Editing a minibinder against dihydrofolate reductase

Target, dihydrofolate reductase from a Bacteroidales bacterium: MNNIRNITLIAVVGNHFELGYQNRLLCHLPKDLHHFKSLTLNHTVVMGRKTWDSLPIKPLPQRRNIVLSRRQQLTLSGAEVFNSINEILAATQNEPELFIIGGASIYQLFLPLANKLHLTRVLSDFRADVYFPEIDFNAWQLVHEAKVPKEKENPYNFTFQTYEAKATID

Starting binder, 66 residues: MTEEERAERELFEKIQEAYRRLEAGEPGALELLEEYAEEAKRFRRRWLWRVVADVVETVKEARARQ

A model of the two together, with the target as the first chain:
Amino acid sequence: MNNIRNITLIAVVGNHFELGYQNRLLCHLPKDLHHFKSLTLNHTVVMGRKTWDSLPIKPLPQRRNIVLSRRQQLTLSGAEVFNSINEILAATQNEPELFIIGGASIYQLFLPLANKLHLTRVLSDFRADVYFPEIDFNAWQLVHEAKVPKEKENPYNFTFQTYEAKATID
Amino acid sequence: MTEEERAERELFEKIQEAYRRLEAGEPGALELLEEYAEEAKRFRRRWLWRVVADVVETVKEARARQ
């Protein structure tokens, strides 16, 4: 009976919305690995082919793994492959939430459809060649924030943030 | 590639195969995956070990709910 579904972008970004460098993540955050799992477990995750290729163990367990690729006849063991956003939306129409997990081009494609953001904001500058798409934060309401101080194993302060799209934006 | 990097890659491939067998429902696959995860601890300063541990725990949590 859920009449509203969420299309949620989830990402780890540096101070300038850096996502990665030379096909590598900016950093590894053990508490963010836990956070990502707790949010996405038992839901559908949607990613591009480059993100799929970068997963060290795939598919992500206990989640429906979807890959968007323009390559025809592509099959990936453990994932459903679709060629368009509309195909994904149709295949998931009864699901209450979709998590868009990257990369940058996939975030760009889904951002106009998104109504929720989970951003892990790492309080550092990183060398990067890939960035999260520009967000008009006037269109988004911060609804949750949790600060995580740096620890001996993790040299970064970071903050979990959740945003919801404001209802007055159309 | 160093001998340690080669050993890590080989263990990673075994883990992925055990995980594939687990998803196919093969008996003994979880136990095999656990054995490989234990071997992976020798690389504990590496991100791969943390990812492997997370996968194993995720599967075990799901089975505990059955």
């Amino acid at each position: 009976m859920n009449n509203i579904r969420n299309i949620t972008l989830i990402a780890v970004v540096g101070n300038h919305f850096e996502l990665g460098y030379q096909n590598r993540l900016l950093c590894h955050l053990p508490k963010d690995l836990h956070h990502f799992k707790s949010l996405t477990l038992n839901h559908t995750v949607v990613m591009g082919r480059k993100t799929w290729d970068s997963l060290p163990i795939k598919p992500l367990p206990q989640r429906r793994n979807i890959v968007l690729s323009r390559r025809q006849q592509l099959t990936l063991s453990g994932a459903e492959v679709f060629n368009s956003i509309n195909e994904i939306l149709a295949a998931t129409q009864n699901e209450p939430e979709l998590f868009i997990i990257g990369g940058a081009s996939i975030y760009q494609l889904f951002l106009p459809l998104a109504n929720k953001l989970h951003l892990t904001r790492v309080l550092s500058d990183f060398r990067a060649d890939v960035y999260f798409p520009e967000i008009d934060f006037n269109a988004w309401q911060l609804v949750h924030e949790a600060k995580v101080p740096k620890e001996k194993e993790n040299p970064y302060n970071f903050t979990f943030q959740t945003y919801e799209a404001k209802a007055t934006i159309d | 590639m160093t001998e340690e990097e080669r050993a890590e890659r080989e263990l990673f491939e075994k883990i992925q195969e055990a995980y594939r067998r687990l998803e196919a429902g093969e008996p003994g696959a979880l136990e095999l995956l656990e054995e490989y995860a234990e071997e992976a601890k020798r690389f504990r300063r590496r991100w791969l070990w943390r990812v492997v541990a997370d996968v194993v725990e995720t599967v075990k949590e799901a089975r505990a709910r059955q």

The site had two parts. The target loop from P56 to Q62 met binder helices 1 and 3. Helix 3 also lay against a target helix bearing P30, L33 and K37, with loop residues H28, L29 and E153 nearby. Every structure and every effect on binding reported here was computed, not measured. Each step edited the reference, meaning the best design so far, and edits always name binder residues.

Step 1 was W47Y. The tryptophan, in helix 3, hydrogen-bonded to target H28 and rested against H28, L29 and L33. Set against the reference, the variant was predicted to bind more weakly. It could not be placed reliably, so the tyrosine's contacts were unknown. Perhaps the starting interface depended on the larger ring.

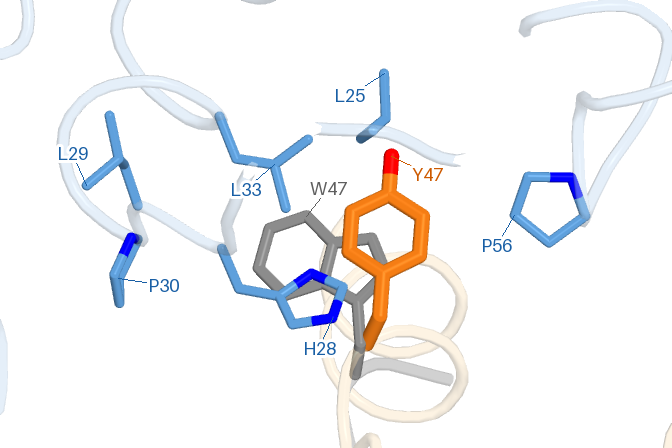
W47Y near target H28, L29 and L33, with the old side chain gray, the new one orange and target residues blue. The close-ups each come from a single predicted structure, whose polar contacts are dashed; the description keeps to bonds found in a majority of the models.

Step 2 was W47Y/T58E. Along with the tryptophan, it replaced a helix 3 threonine that hydrogen-bonded to target K37 and touched P61 and Q62. With both edits in the sequence, predicted affinity was far lower. Again no dependable pose emerged. The drop exceeded that of W47Y alone, suggesting that a long, charged glutamate fitted the threonine's spot poorly.

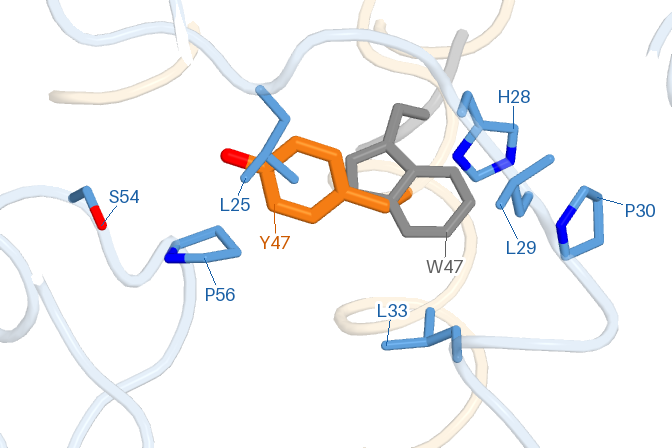
W47Y among target L25, H28, L29 and L33.

Step 3 was E23Q/L48A. E23, in helix 1, lay against target P59, while L48, in helix 3, only grazed target P56. The computed verdict was a badly impaired binder. Its placement was uncertain, and neither edit was tested alone. Shortening the leucine may have removed support within the helical bundle.

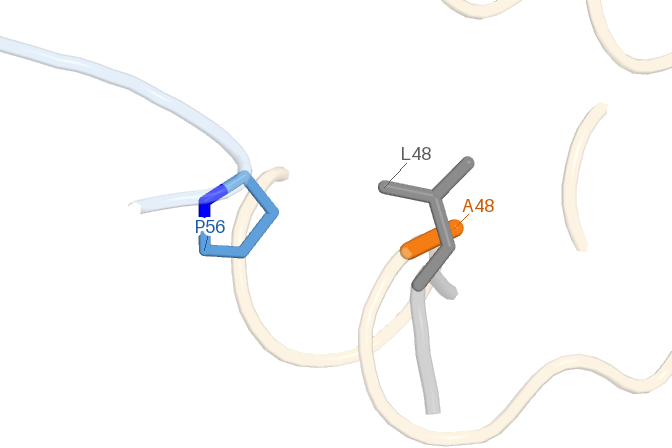
L48A near target P56, with the variant laid onto the earlier design's pose.

Step 4 was F12R/D54I. F12, in helix 1, touched target P56, and D54, in helix 3, touched target L33 and formed a salt bridge with K37. Against the target, the variant was predicted to outperform the reference, and it took that role. R12 kept the P56 contact and hydrogen-bonded to the backbone of target D53 and L55, despite the like charge of K58 nearby. I54 gave up the salt bridge and lay against target L33 and K37. Binder V51 gained target L33, while binder Y19 lost target P61. Arginine suits exposed backbone carbonyls, and isoleucine suits a leucine and the hydrocarbon stem of a lysine, so either edit could have helped.

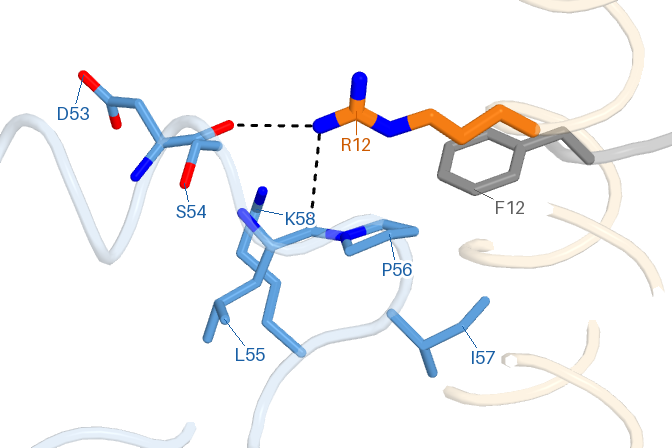
F12R beside target D53, L55, P56 and K58.

Step 5 was E38A, at a helix 2 position with no lasting target contact. This edit gave a likely better binder by prediction, and it was kept. The alanine did not engage the target either, so contacts did not explain the gain. Its preference for helices may have played a part.

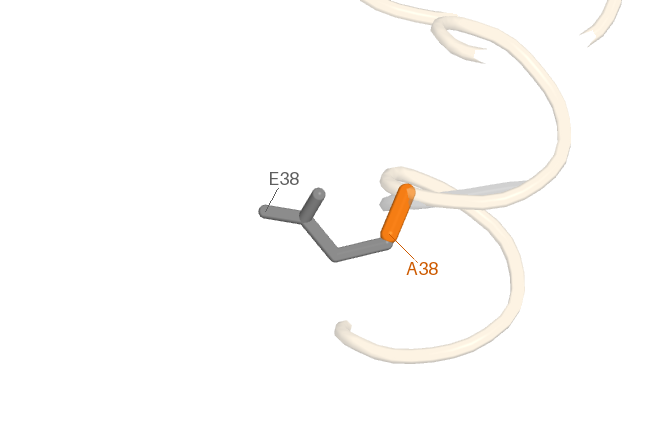
E38A, with no target residue close enough to draw.

Step 6 was R50K/V55T, both in helix 3. R50 touched target P30 and formed a salt bridge with E153, and V55 sat against target I57 and P61. Modelled binding improved, and both edits were carried forward. K50 kept P30 without a clear salt bridge, and T55, shaped much like valine, kept both neighbours. No new contact accounted for the improvement.

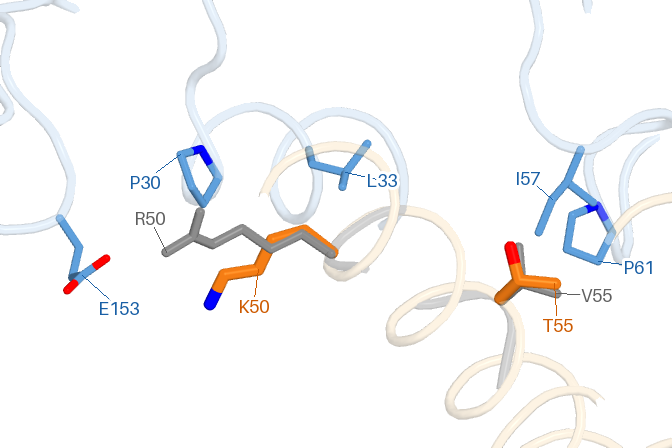
R50K/V55T with target P30, I57, P61 and E153.

Step 7 was E23R, reversing the charge of the residue against target P59. Compared with the reference, the variant was predicted to bind more tightly, and it became the new reference. The arginine still touched P59, while binder Q16 lost its packing against target K58. The contacts gave no clear reason, though a longer side chain might cover the proline better.

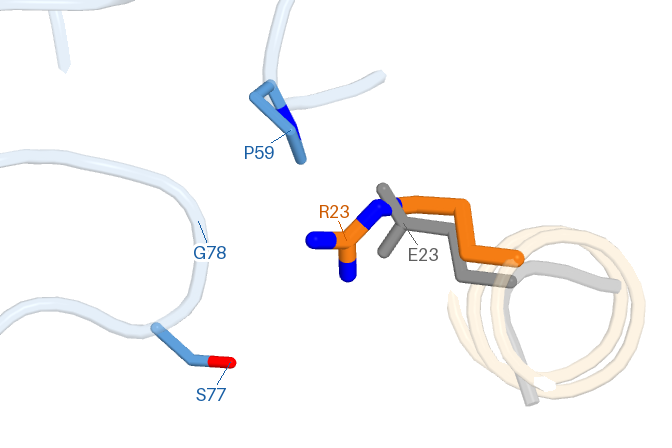
E23R near target P59, S77 and G78.

Step 8 was R20E/A24R/R45F. The first two positions lay in helix 1 and the third in a loop, none in steady contact with the target. Once these edits were in, computed affinity was higher, and all three were kept. The new residues also stayed off the target. Binder Q16 regained its packing against target K58, and an apparently intermittent salt bridge from binder K50 to target E153 dropped out. The benefit was probably indirect and could not be assigned to one edit.

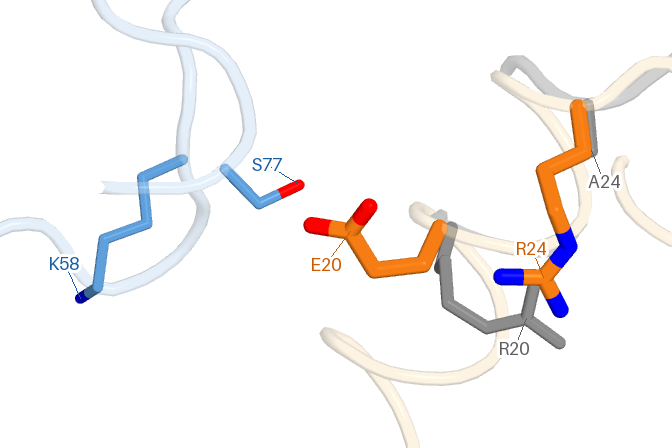
R20E/A24R with target K58 and S77.

Step 9 was L30I/W47Y. Binder L30, in helix 2, had no regular target partner, whereas W47 now touched target L25, H28, L29 and L33. The predicted verdict was a roughly equivalent binder, so the reference stood. Y47 kept only H28 and L33, and binder V51 picked up target L33. Unlike in step 1, the rest of the interface may have been able to carry a smaller ring.

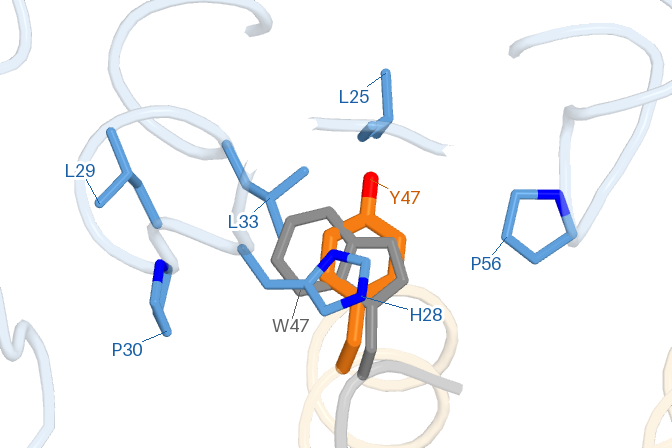
W47Y facing target L25, H28, L29 and L33.

Step 10 was E61R/R65I, toward the end of helix 3. E61 formed a salt bridge with target K37, and R65 held no steady contact. The variant performed worse than the reference in the prediction and was dropped. R61 put a positive charge near K37, binder T58 lost its packing against that lysine, and I65 found no partner. Turning attraction into repulsion was the likeliest cause, although the edits were not separated.

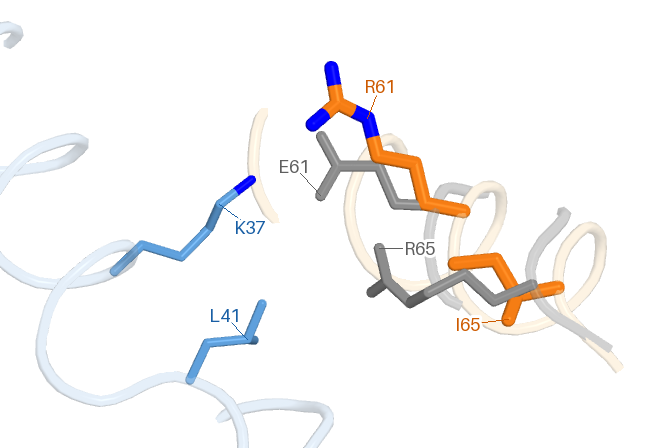
E61R/R65I near target K37 and L41.

Step 11 was R23E/T58E. R23 lay against target P59, while T58 hydrogen-bonded to target K37 and nestled among K37, P61 and Q62. The pair was expected to make a far poorer binder, and no trustworthy pose was found. R23E undid the gain of step 7, and T58E had been suspect in step 2, so both probably contributed.

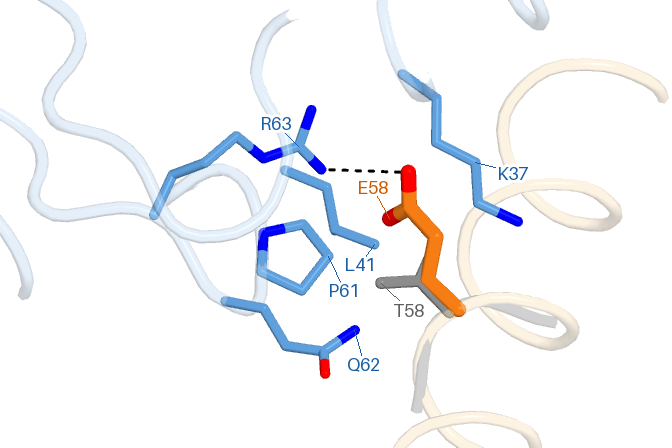
T58E among target K37, P61 and Q62.

Step 12 was R23H/T58Q, replacing the same arginine at target P59 and the same threonine at target K37, P61 and Q62. Predicted binding suffered heavily, and the variant could not be positioned with confidence. Glutamine is neutral but about as long as glutamate, so size at position 58 may have mattered more than charge. The loss of R23 clouded that reading.

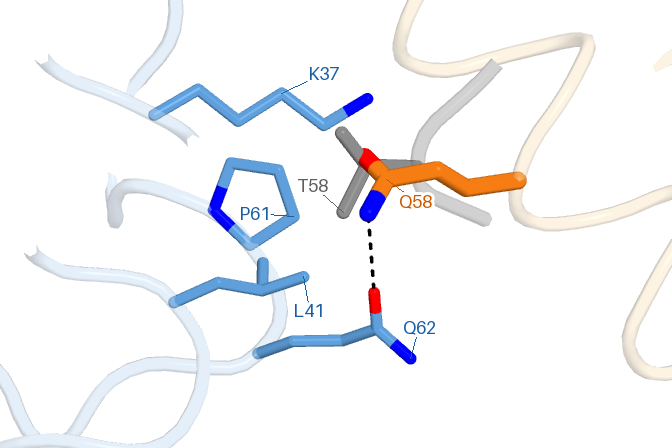
T58Q beside target K37, P61 and Q62.

Step 13 was M1L, at the binder's amino terminus, which made no stable target contact. Variant and reference were predicted to bind about equally, and the edit was not kept. Leucine likewise stayed clear of the target, which probably explained the tie.

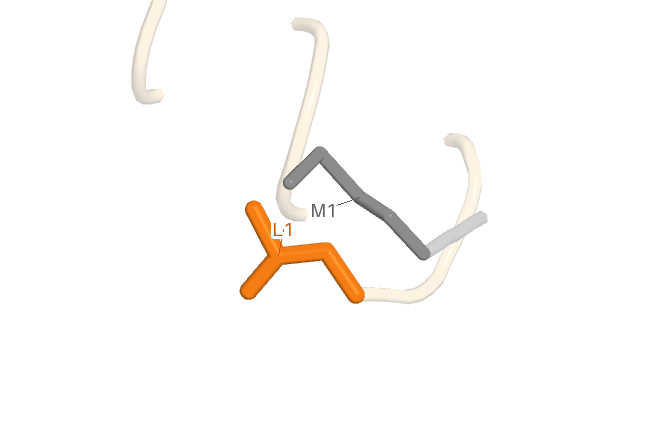
M1L, with no target residue near enough to show.

Step 14 was I15V, at a helix 1 residue resting on target I57. With valine in the sequence, computed affinity was essentially unchanged, and the reference stayed. V15 still reached I57, so the extra carbon of isoleucine seemed dispensable.

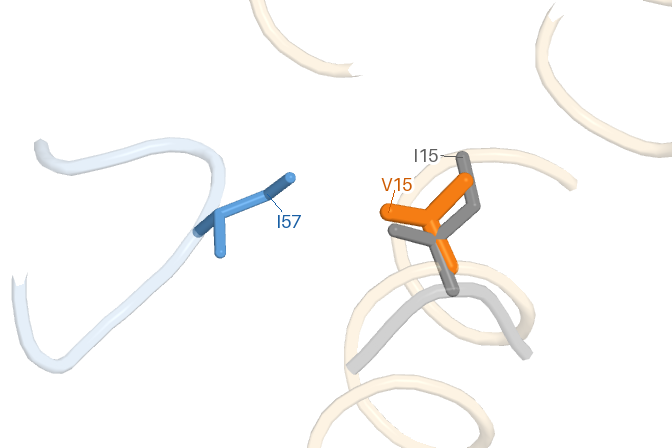
I15V next to target I57.

Step 15 was W47Y alone, replacing the ring that spanned target L25, H28, L29 and L33. The modelled verdict was a comparable binder, and tryptophan remained. Tyrosine held H28 and L33 and let go of the others. The same edit had been harmful in step 1, which suggested that the intervening edits had made the binder less reliant on this patch.

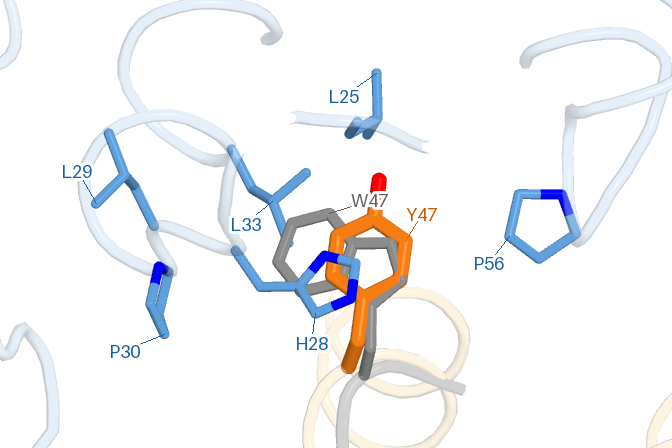
W47Y with target L25, H28, L29 and L33.

Step 16 was L33R/E57T. The binder's own L33, in helix 2, had no lasting target contact, and E57, in helix 3, formed a salt bridge with target K37. The variant was predicted to perform far worse than the reference. R33 stayed off the target, and T57 only brushed K37. Binder W47 lost target L25, while binder K50 paired with target E153. A charge in place of leucine may have disturbed the binder's core, or the branched threonine may have strained helix 3.

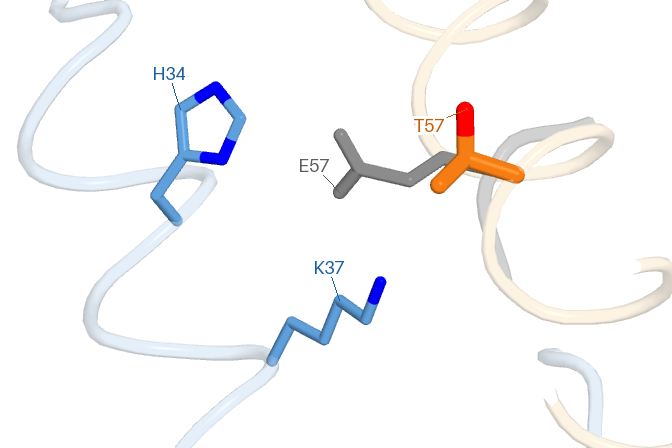
E57T near target H34 and K37.

Step 17 was E57A, changing only that partner of target K37. It gave a binder computed to be on par with the reference, and it was not adopted. A57 hardly reached K37, while binder W47 gained target P30 and binder K50 bridged to target E153. The E57 salt bridge therefore looked expendable, pointing to L33R or threonine itself as the trouble in step 16.

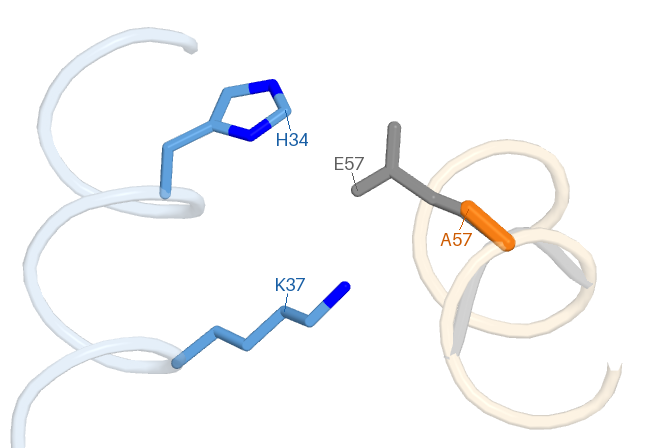
E57A beside target H34 and K37.

Step 18 was R12T/Y19M/R46N. R12 touched target P56. Y19, in helix 1, lay across target I57, K58 and P59 and hydrogen-bonded to the P59 backbone. R46, in helix 3, skimmed target E153. Modelled binding suffered greatly. T12 scarcely reached P56, M19 kept only I57, and N46 had no steady partner. Binder E20 and R23 gained hydrogen bonds to target S77, and binder W47 reached target P30, without making up the loss. A looser hold on the target loop was the probable cause, since methionine has neither the flat ring nor the hydroxyl of tyrosine, but no edit was isolated.

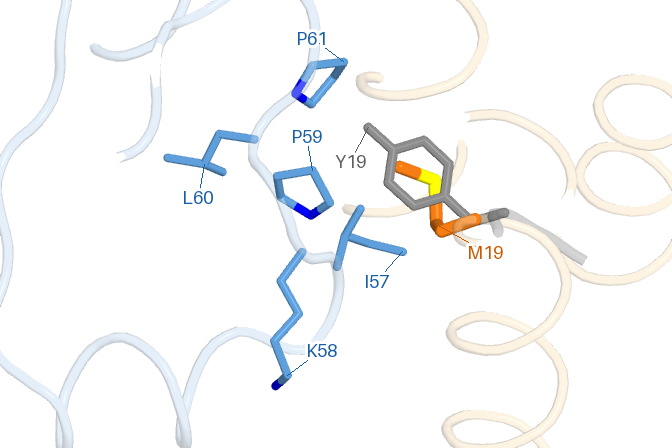
Y19M along target I57, K58 and P59.

Step 19 was Y19M/R46Y/E57L, replacing the tyrosine on target I57 to P59, the arginine near target E153 and the glutamate paired with target K37. Relative to the reference, the variant was predicted to bind far more weakly, and its pose was unresolved. Y19M was shared with step 18, making it the leading suspect, though the other edits may have added to the loss.

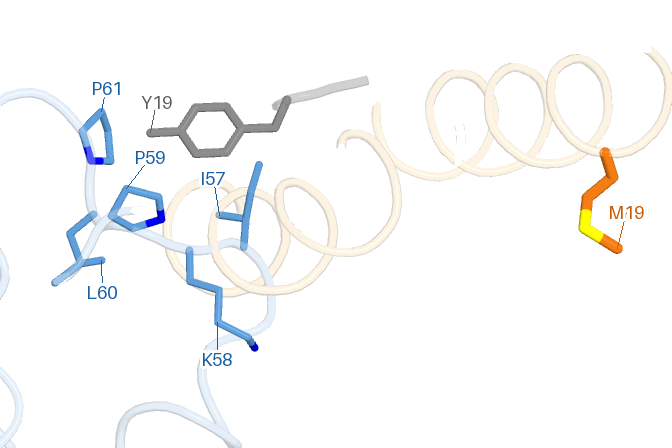
Y19M near target I57, K58 and P59, with the variant laid onto the earlier design's pose.

The best design was the reference set in step 8, carrying F12R/R20E/E23R/A24R/E38A/R45F/R50K/D54I/V55T. It was predicted to bind far better than the start, with a confidently modelled interface.

Final binder: MTEEERAERELREKIQEAYERLRRGEPGALELLEEYAAEAKRFRFRWLWKVVAITVETVKEARARQ

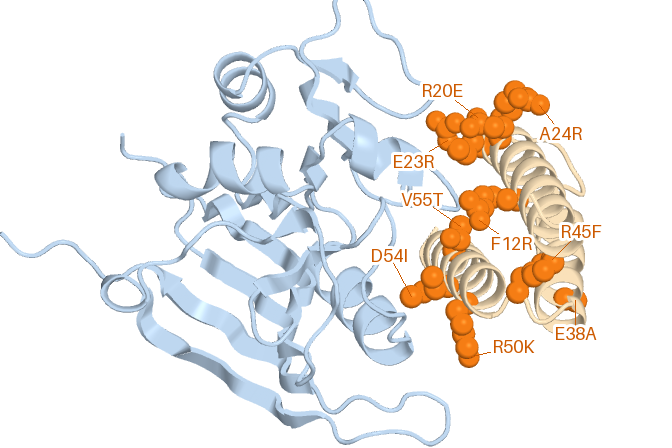
The whole final complex, with the target pale blue, the binder pale orange and side chains that differ from the start as orange spheres.

The predictions favored a binder that covered the target loop from P56 to P59 with helix 1. That meant tyrosine at 19 and glutamine at 16 for packing and backbone hydrogen bonds, isoleucine or valine at 15, and arginine at 23 and, less certainly, at 12. On helix 3 they favored an aromatic ring at 47, with tryptophan the safer choice across backgrounds, and compact side chains at V51, I54, T55, T58 and A62. Target K37 was best met by binder I54, T58 and an acidic residue at 61, while the acid at 57 was optional. The changes to avoid, each inferred from combined edits, were a longer side chain at binder position 58, a positive charge at 61, loss of the tyrosine at 19 and possibly a charge at 33. Some predicted gains came from positions that made no steady target contact, so the rest of the binder appeared to matter too.